Target, a response regulatory domain-containing protein from Salinarimonas: MNTVLLVDADVIVRNQLAEFLRECGLRVVEASSAEEARTFLAEAALGIDVVLVDARLPGTETAFALRGFVASAHPEATVILAGSLDKAVDHAADLCEDGPDMPKPYDPKSVLDRIKRLRAERDRES

Starting binder: SKFERVEEVAEALAKKGIKLTVLPFPDSGKYSFLLEDKKTGDYYGLDASNAIKDLRKLAKRKPVYRAILEVFE

The two are predicted to dock like this:
């Protein structure tokens, strides 16, 4: 069984989504920062295949930097960037990169459906 | 914390059916806790420096978080 890594600094919002996904039968690991996320990515036994990360992740490592790390070090995992629905991108790094793949606040059913579609597509292509 | 060593914390969690793995951050002396509830197969991740603070917020939501918090407090 593969694991979704959910990266978001808002403990309550993150846990609400994580518990919804768990109730739907998904395995989820939660992280509050990019550095913490990297510790879980390095744990091969978890089998992380999806990383859902808040695009506005605070701290010393950005969500975009984490996406780059995953692309190079963990190509078996797909990164989904989630962005604020009600906020304009307001600094140059965000403007120079592809924007979020899905909106915040999270719609739990849309998140579930996106994960299921990614996994189904990967299974057909393998 | 009422425990002096991570091994004592791990043993107390094991008595509650929870496996603790301690994972060092790549570029600092900080740690993550990876917790597996052996009854459900669920995993929980915690930044060790925020674990008690985060667990206090989560303990109201699900009994497993309360059980974990009781070991770390």

All structures and binding outcomes described here were computed, not measured.

## Design 1

Leu46Lys + Tyr65Phe made predicted binding much weaker than in the starting binder, which remained the working design. Binder Leu46 had made a backbone hydrogen bond to target Glu36, and Tyr65 had hydrogen-bonded to target Asn15 and Glu19. Phenylalanine lacks the hydroxyl for those bonds, a plausible cost, but the variant could not be placed reliably on the target.

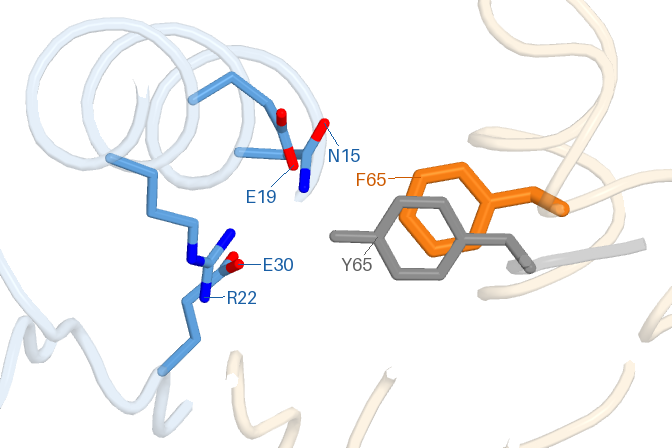
Tyr65Phe near target Asn15, Glu19, Arg22 and Glu30, with the old side chain gray, the new one orange and target residues blue. Here and below, any dashes link polar atoms that lie close in one sampled model; the discussion ignores those that don't recur across predictions.

## Design 2

With Phe25Leu + Asp42Asn, predicted binding was weaker. Leucine in this binder loop still lay against target Glu35, Glu36 and Thr39, and Asn42 in the third strand made firmer contact with target Arg22. Binder Ser32 switched its hydrogen bond from target Thr39 to Glu36, and the loop backbone gained bonds to Glu35. These contacts did not readily explain the decline.

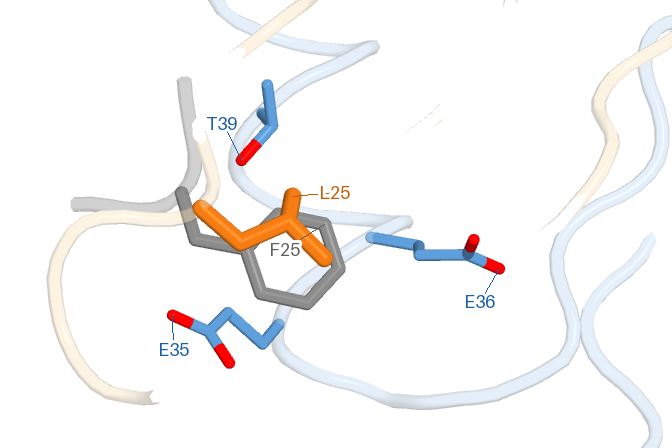
Phe25Leu beside target Glu35, Glu36 and Thr39.

## Design 3

Phe25Leu + Asp42Asn + Tyr43Ala also weakened predicted binding relative to the working design. The contact changes of design 2 recurred. In the binder's third strand, Ala43 kept the backbone hydrogen bond to target Arg22 and the contact with Val29, but no longer reached target Arg27 and Leu46 as the tyrosine had.

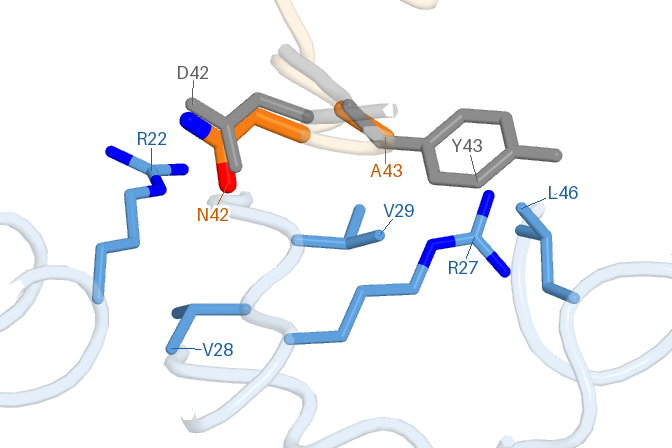
Tyr43Ala + Asp42Asn with target Arg22, Arg27, Val28, Val29 and Leu46.

## Design 4

Predicted binding was weaker for Pro24Gln + Asp42Trp + Leu58Ile. In the binder's second helix, Ile58 kept leucine's contact with target Asn15 but lost Val11, perhaps because it branches closer to the backbone. Trp42 rested on target Arg22, while Gln24 made no lasting contact. The third strand gained hydrogen bonds and binder Ser32 lost its bond to target Thr39, so no single cause stood out.

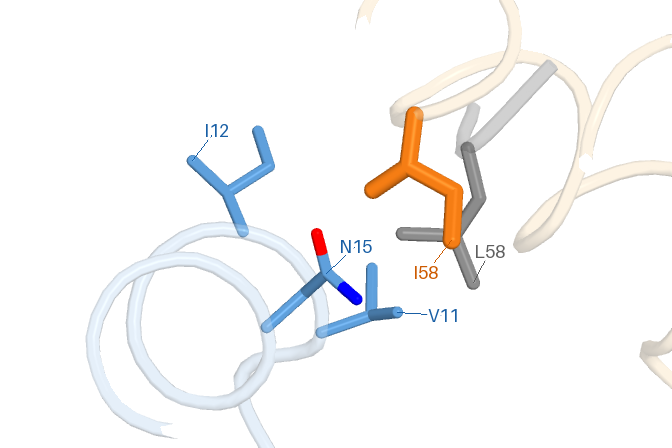
Leu58Ile next to target Val11, Ile12 and Asn15.

## Design 5

Phe25His + Asp47Arg + Lys62Asn gave far weaker predicted binding. Binder His25 hydrogen-bonded to target Glu35 but gave up phenylalanine's packing against Glu36 and Thr39, and Asn62 offered target Glu19 a hydrogen bond in place of a salt bridge. Arg47 removed a like-charge pairing with target Glu36 but lost the backbone bond to it. Together, the losses may have outweighed that electrostatic relief.

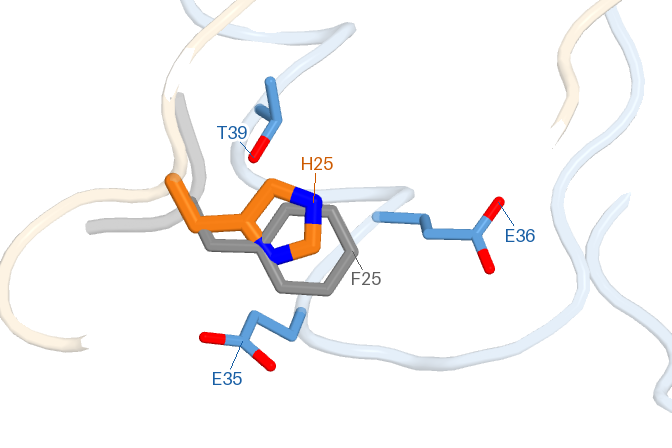
Phe25His with target Glu35, Glu36 and Thr39.

## Design 6

After Asp27Thr + Leu35Val, predicted binding was much weaker, and no dependable model of the complex emerged. Binder Asp27, in a loop, had only grazed target Glu35, and Leu35 in the second strand had made no consistent target contact. The contacts left this result unexplained, though an effect on the binder's own fold was possible.

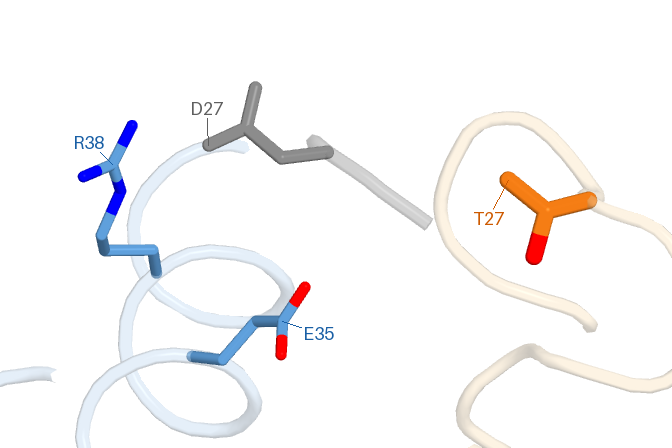
Asp27Thr laid onto the working design's pose, near target Glu35 and Arg38.

## Design 7

Ser32Gln + Leu46Ile sharply weakened predicted binding and left the binder's position uncertain. Ser32, in its second strand, had hydrogen-bonded to target Thr39 and sat against Phe40, where a longer glutamine may not have fitted. Binder Leu46 had bonded to target Glu36 through its backbone, so any effect of isoleucine was probably indirect.

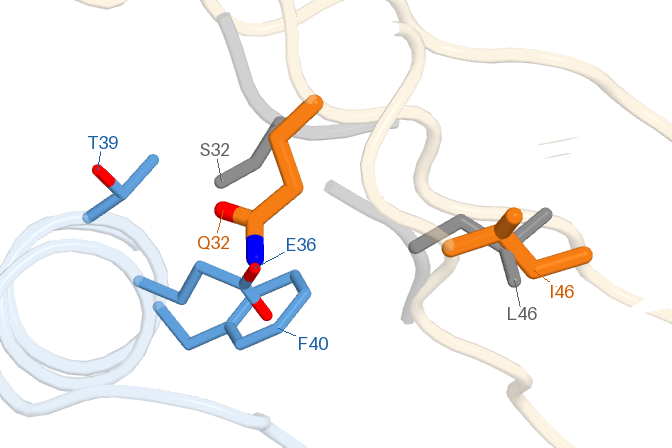
Ser32Gln + Leu46Ile near target Glu36, Thr39 and Phe40.

## Design 8

The replacements Pro26Lys + Leu34Lys left predicted binding far weaker. Leu34, in the binder's second strand, had covered the hydrophobic target residues Phe40 and Leu46. Lys34 still touched Phe40 and formed a salt bridge with target Glu43, but lost target Leu46. Placing a charge on this nonpolar patch may have been costly. Lys26 found no steady partner, and removing proline may also have loosened the binder's loop.

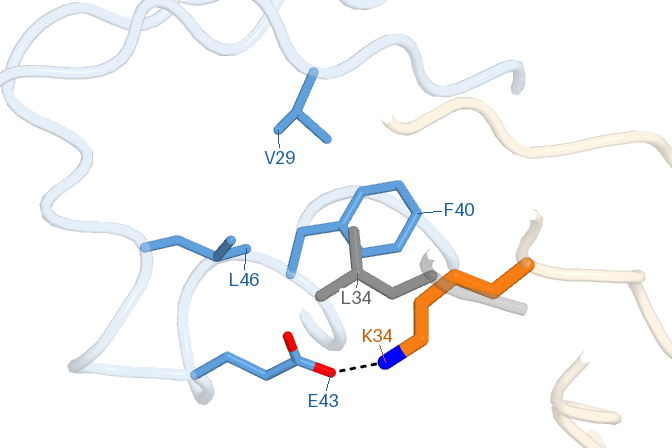
Leu34Lys among target Val29, Phe40, Glu43 and Leu46.

## Design 9

Gly45Ala + Lys62Val was predicted to bind much more weakly, with no trustworthy bound arrangement. Gly45 in the binder's third strand had lightly touched target Glu30, Glu36 and Phe40, where even a methyl group might crowd the interface. Valine at binder position 62 could not supply lysine's salt bridge to target Glu19.

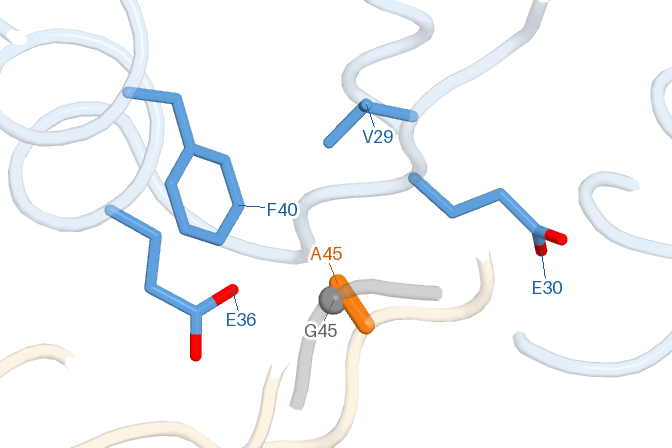
Gly45Ala with target Val29, Glu30, Glu36 and Phe40.

## Design 10

For Ser32Arg + Asp47Thr, predicted binding was much weaker, and the complex was too uncertain to read new contacts from. As in design 7, a long side chain replaced the binder's small serine beside target Thr39 and Phe40, suggesting limited room. Threonine removed the binder's negative charge near target Glu36, but its effect could not be separated.

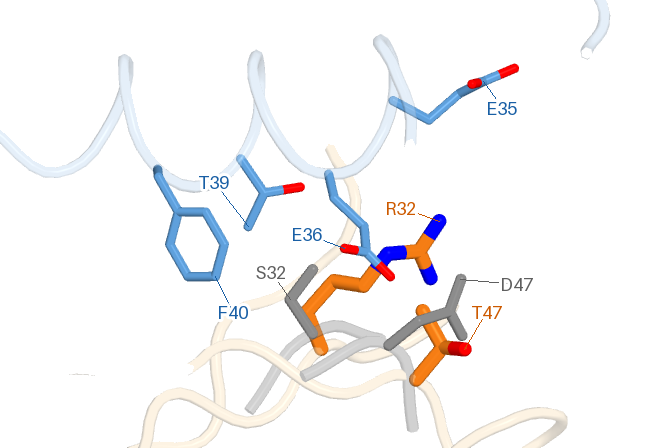
Ser32Arg + Asp47Thr beside target Glu35, Glu36, Thr39 and Phe40.

## Design 11

Arg61Val + Tyr65His weakened predicted binding. From the binder's second and third helices, Arg61 and Tyr65 had both hydrogen-bonded to target Asn15, and Tyr65 also to Glu19. The replacements only brushed those partners, probably because they were too short. Elsewhere, binder Ser28 lost its bond to target Glu35.

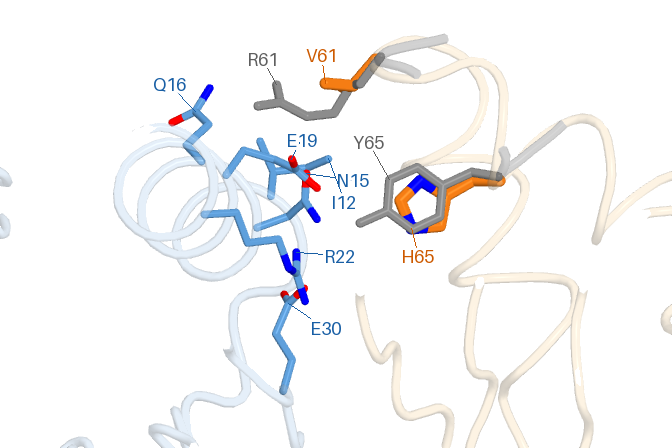
Tyr65His + Arg61Val near target residues including Asn15 and Glu19.

## Design 12

Much weaker predicted binding followed Ser28Pro + Tyr43Ala, and the binder's placement was unresolved. Proline lacks the hydroxyl of binder Ser28, which had hydrogen-bonded to target Glu35, and it may have distorted the loop. Alanine removed the ring that had lain on target Arg27, Val29 and Leu46, although design 3 had carried that replacement with a smaller decline.

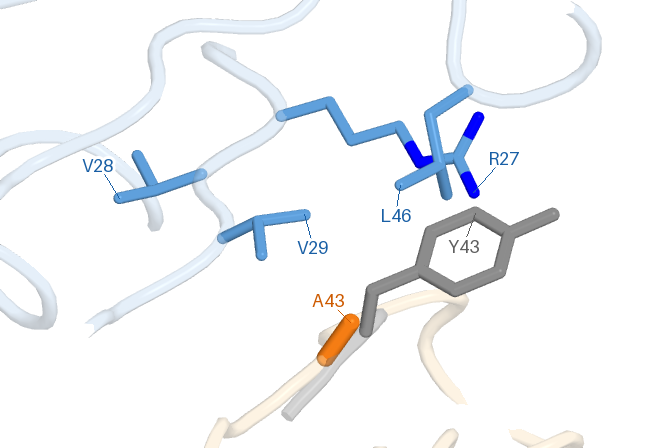
Tyr43Ala with target Arg27, Val28, Val29 and Leu46.

## Design 13

Tyr43Glu + Leu58Arg greatly weakened predicted binding, yielding no reliable complex. Both replacements put charges where the binder had met partly nonpolar surface: target Val29 and Leu46 for Tyr43, and target Val11 for Leu58. The cost of shielding those charges from water was one possible reason.

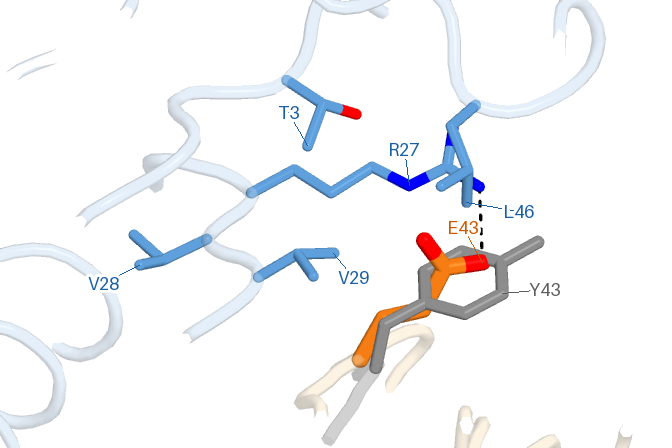
Tyr43Glu near target Thr3, Arg27, Val28, Val29 and Leu46.

## Design 14

With Asp54His + Arg61Gly + Lys62Asn, predicted binding became far weaker, and no clear binding mode was found. The original binder residues had provided packing against target Val11, a hydrogen bond to Asn15 and a salt bridge to Glu19, respectively. Changing them together probably loosened the hold on this target helix, and glycine may also have destabilized the binder's own helix.

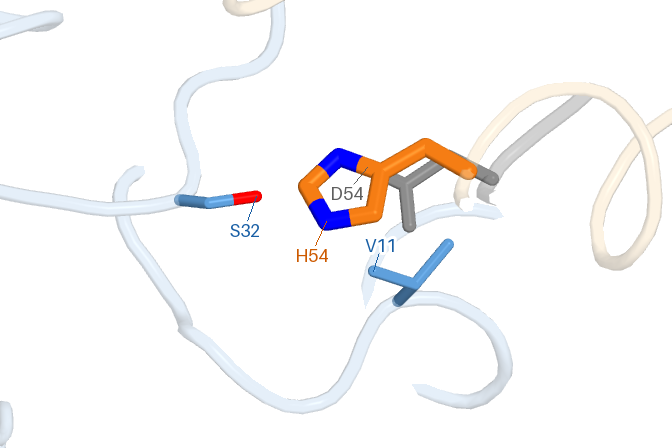
Asp54His beside target Val11 and Ser32.

## Design 15

Ser28Asp + Arg61Ala + Tyr65Leu produced much weaker predicted binding and an ill-defined complex. Aspartate put a negative charge where the binder's serine had bonded to target Glu35, which could have caused repulsion. Neither the alanine nor the leucine side chain could replace the hydrogen bonds to target Asn15 and Glu19.

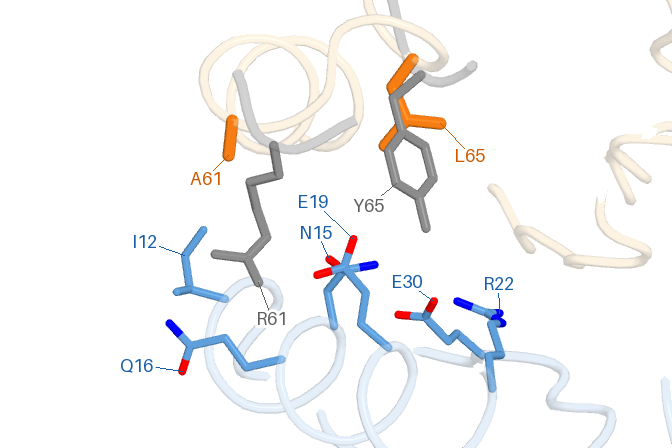
Tyr65Leu + Arg61Ala with target residues including Asn15 and Glu19.

## Design 16

Predicted binding was far weaker with Phe25Asn + Asp42Tyr. Binder Asn25 hydrogen-bonded to target Thr39 and the backbone of Glu35, but packed only against Glu35. Tyr42 leaned on target Arg22, and binder Ser32 lost its bond to Thr39. As in design 5, new polar bonds may have been a poor substitute for phenylalanine's broad contact.

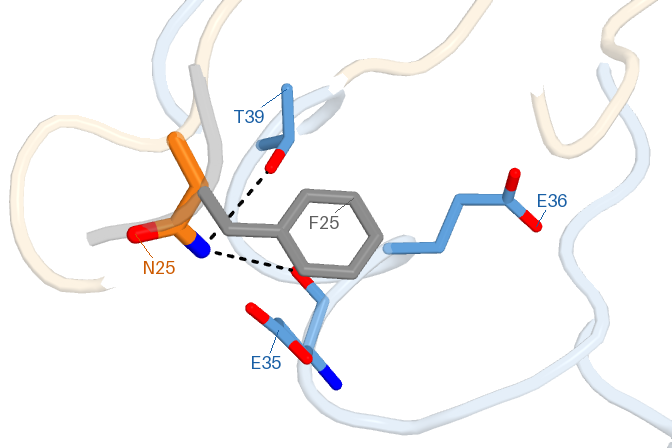
Phe25Asn next to target Glu35, Glu36 and Thr39.

## Design 17

Phe25Ile + Phe33Tyr led to weaker predicted binding, so the working design was still the starting binder. Ile25 reached target Glu35 but not Glu36 or Thr39, and binder Ser28 lost its bond to Glu35. Binder position 33 only skimmed target Phe40 with either ring, making the loop change the likelier cause.

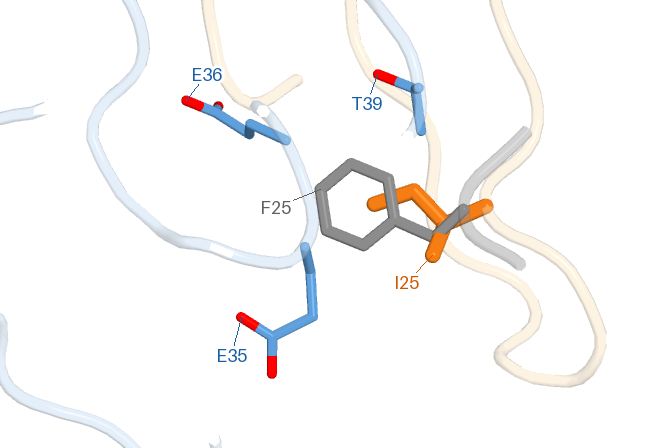
Phe25Ile alongside target Glu35, Glu36 and Thr39.

## Design 18

Asp42Asn + Tyr43Ala + Tyr44Ile made predicted binding stronger, and all three entered the working design. Binder Asn42 hydrogen-bonded to target Arg22 and the backbone of Val28. Ala43 gained backbone-to-backbone bonds with target Val28 and Glu30, as did Gly45 with Glu30. Ile44 lay against Glu30, whereas the tyrosine had lain against Arg22. Elsewhere, binder Asp47 no longer sat charge-to-charge with target Glu36, Ser32 switched its bond from Thr39 to Glu36, and Lys62 lost its salt bridge to Glu19.

Removing both bulky tyrosines may have let the binder's third strand pair with the target's strand. Asp42Asn + Tyr43Ala had not produced this pairing in design 3, which suggested a role for Tyr44Ile, but that replacement was never tested alone.

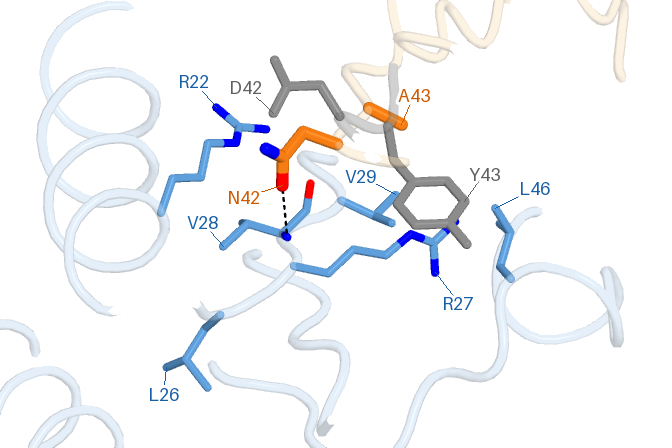
Tyr43Ala + Asp42Asn with target Arg22, Leu26, Arg27, Val28, Val29 and Leu46.

## Design 19

With Lys30Arg + Arg66Gln, predicted binding was stronger than in design 18, and both replacements were kept. Binder Lys30 had lacked a stable target contact, whereas Arg30 reached from its loop to form a salt bridge with target Glu35. Arginine's longer reach and broad charged group plausibly suited this acidic site. Position 66, in the binder's third helix, had no persistent target contact before or after, though an indirect contribution remained possible.

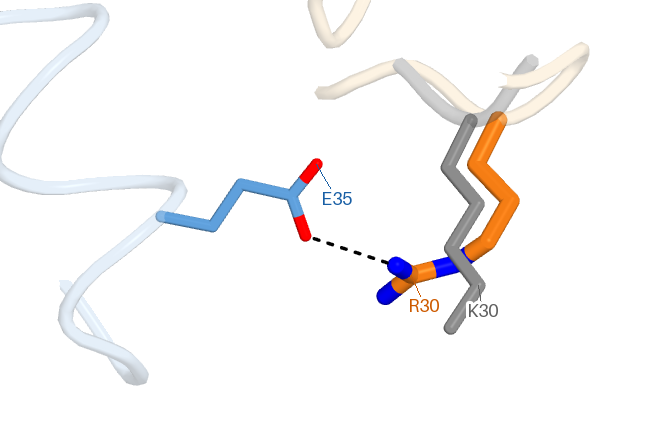
Lys30Arg beside target Glu35.

## Final design

Design 19 was the best overall, carrying Lys30Arg + Asp42Asn + Tyr43Ala + Tyr44Ile + Arg66Gln. Its predicted binding was much stronger than the starting binder's. Its interface was modelled with confidence and again included the salt bridge from binder Lys62 to target Glu19.

Final binder: SKFERVEEVAEALAKKGIKLTVLPFPDSGRYSFLLEDKKTGNAIGLDASNAIKDLRKLAKRKPVYQAILEVFE

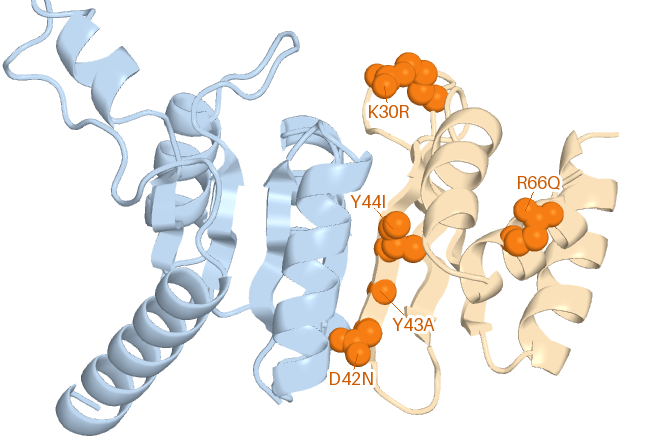
The final complex, with the target pale blue, the binder pale orange and side chains that differ from the start as orange spheres.

## What the predictions favored

The predictions favored a binder strand paired backbone to backbone with target Val28 and Glu30, using a neutral amide at position 42, alanine at 43, isoleucine at 44 and glycine at 45. Alanine at 43 appeared in an improved design only in that combination.

Around this strand, they favored hydrophobic binder residues Leu23 and Leu34 over target Phe40, and Phe25, a positive Arg30 and a small polar Ser32 at target Glu35 and Glu36. On the other contacted target helix, binder Leu58 covered Val11, while the long side chains of Arg61, Lys62 and Tyr65 supplied polar partners for Asn15 and Glu19.

Weaker predicted binding accompanied charges at binder positions 34 and 58, long side chains at 32, every tested substitute for Phe25 or Ser28, and shorter residues at 61, 62 and 65. Because replacements always came in groups, these were patterns to avoid rather than established effects of single residues.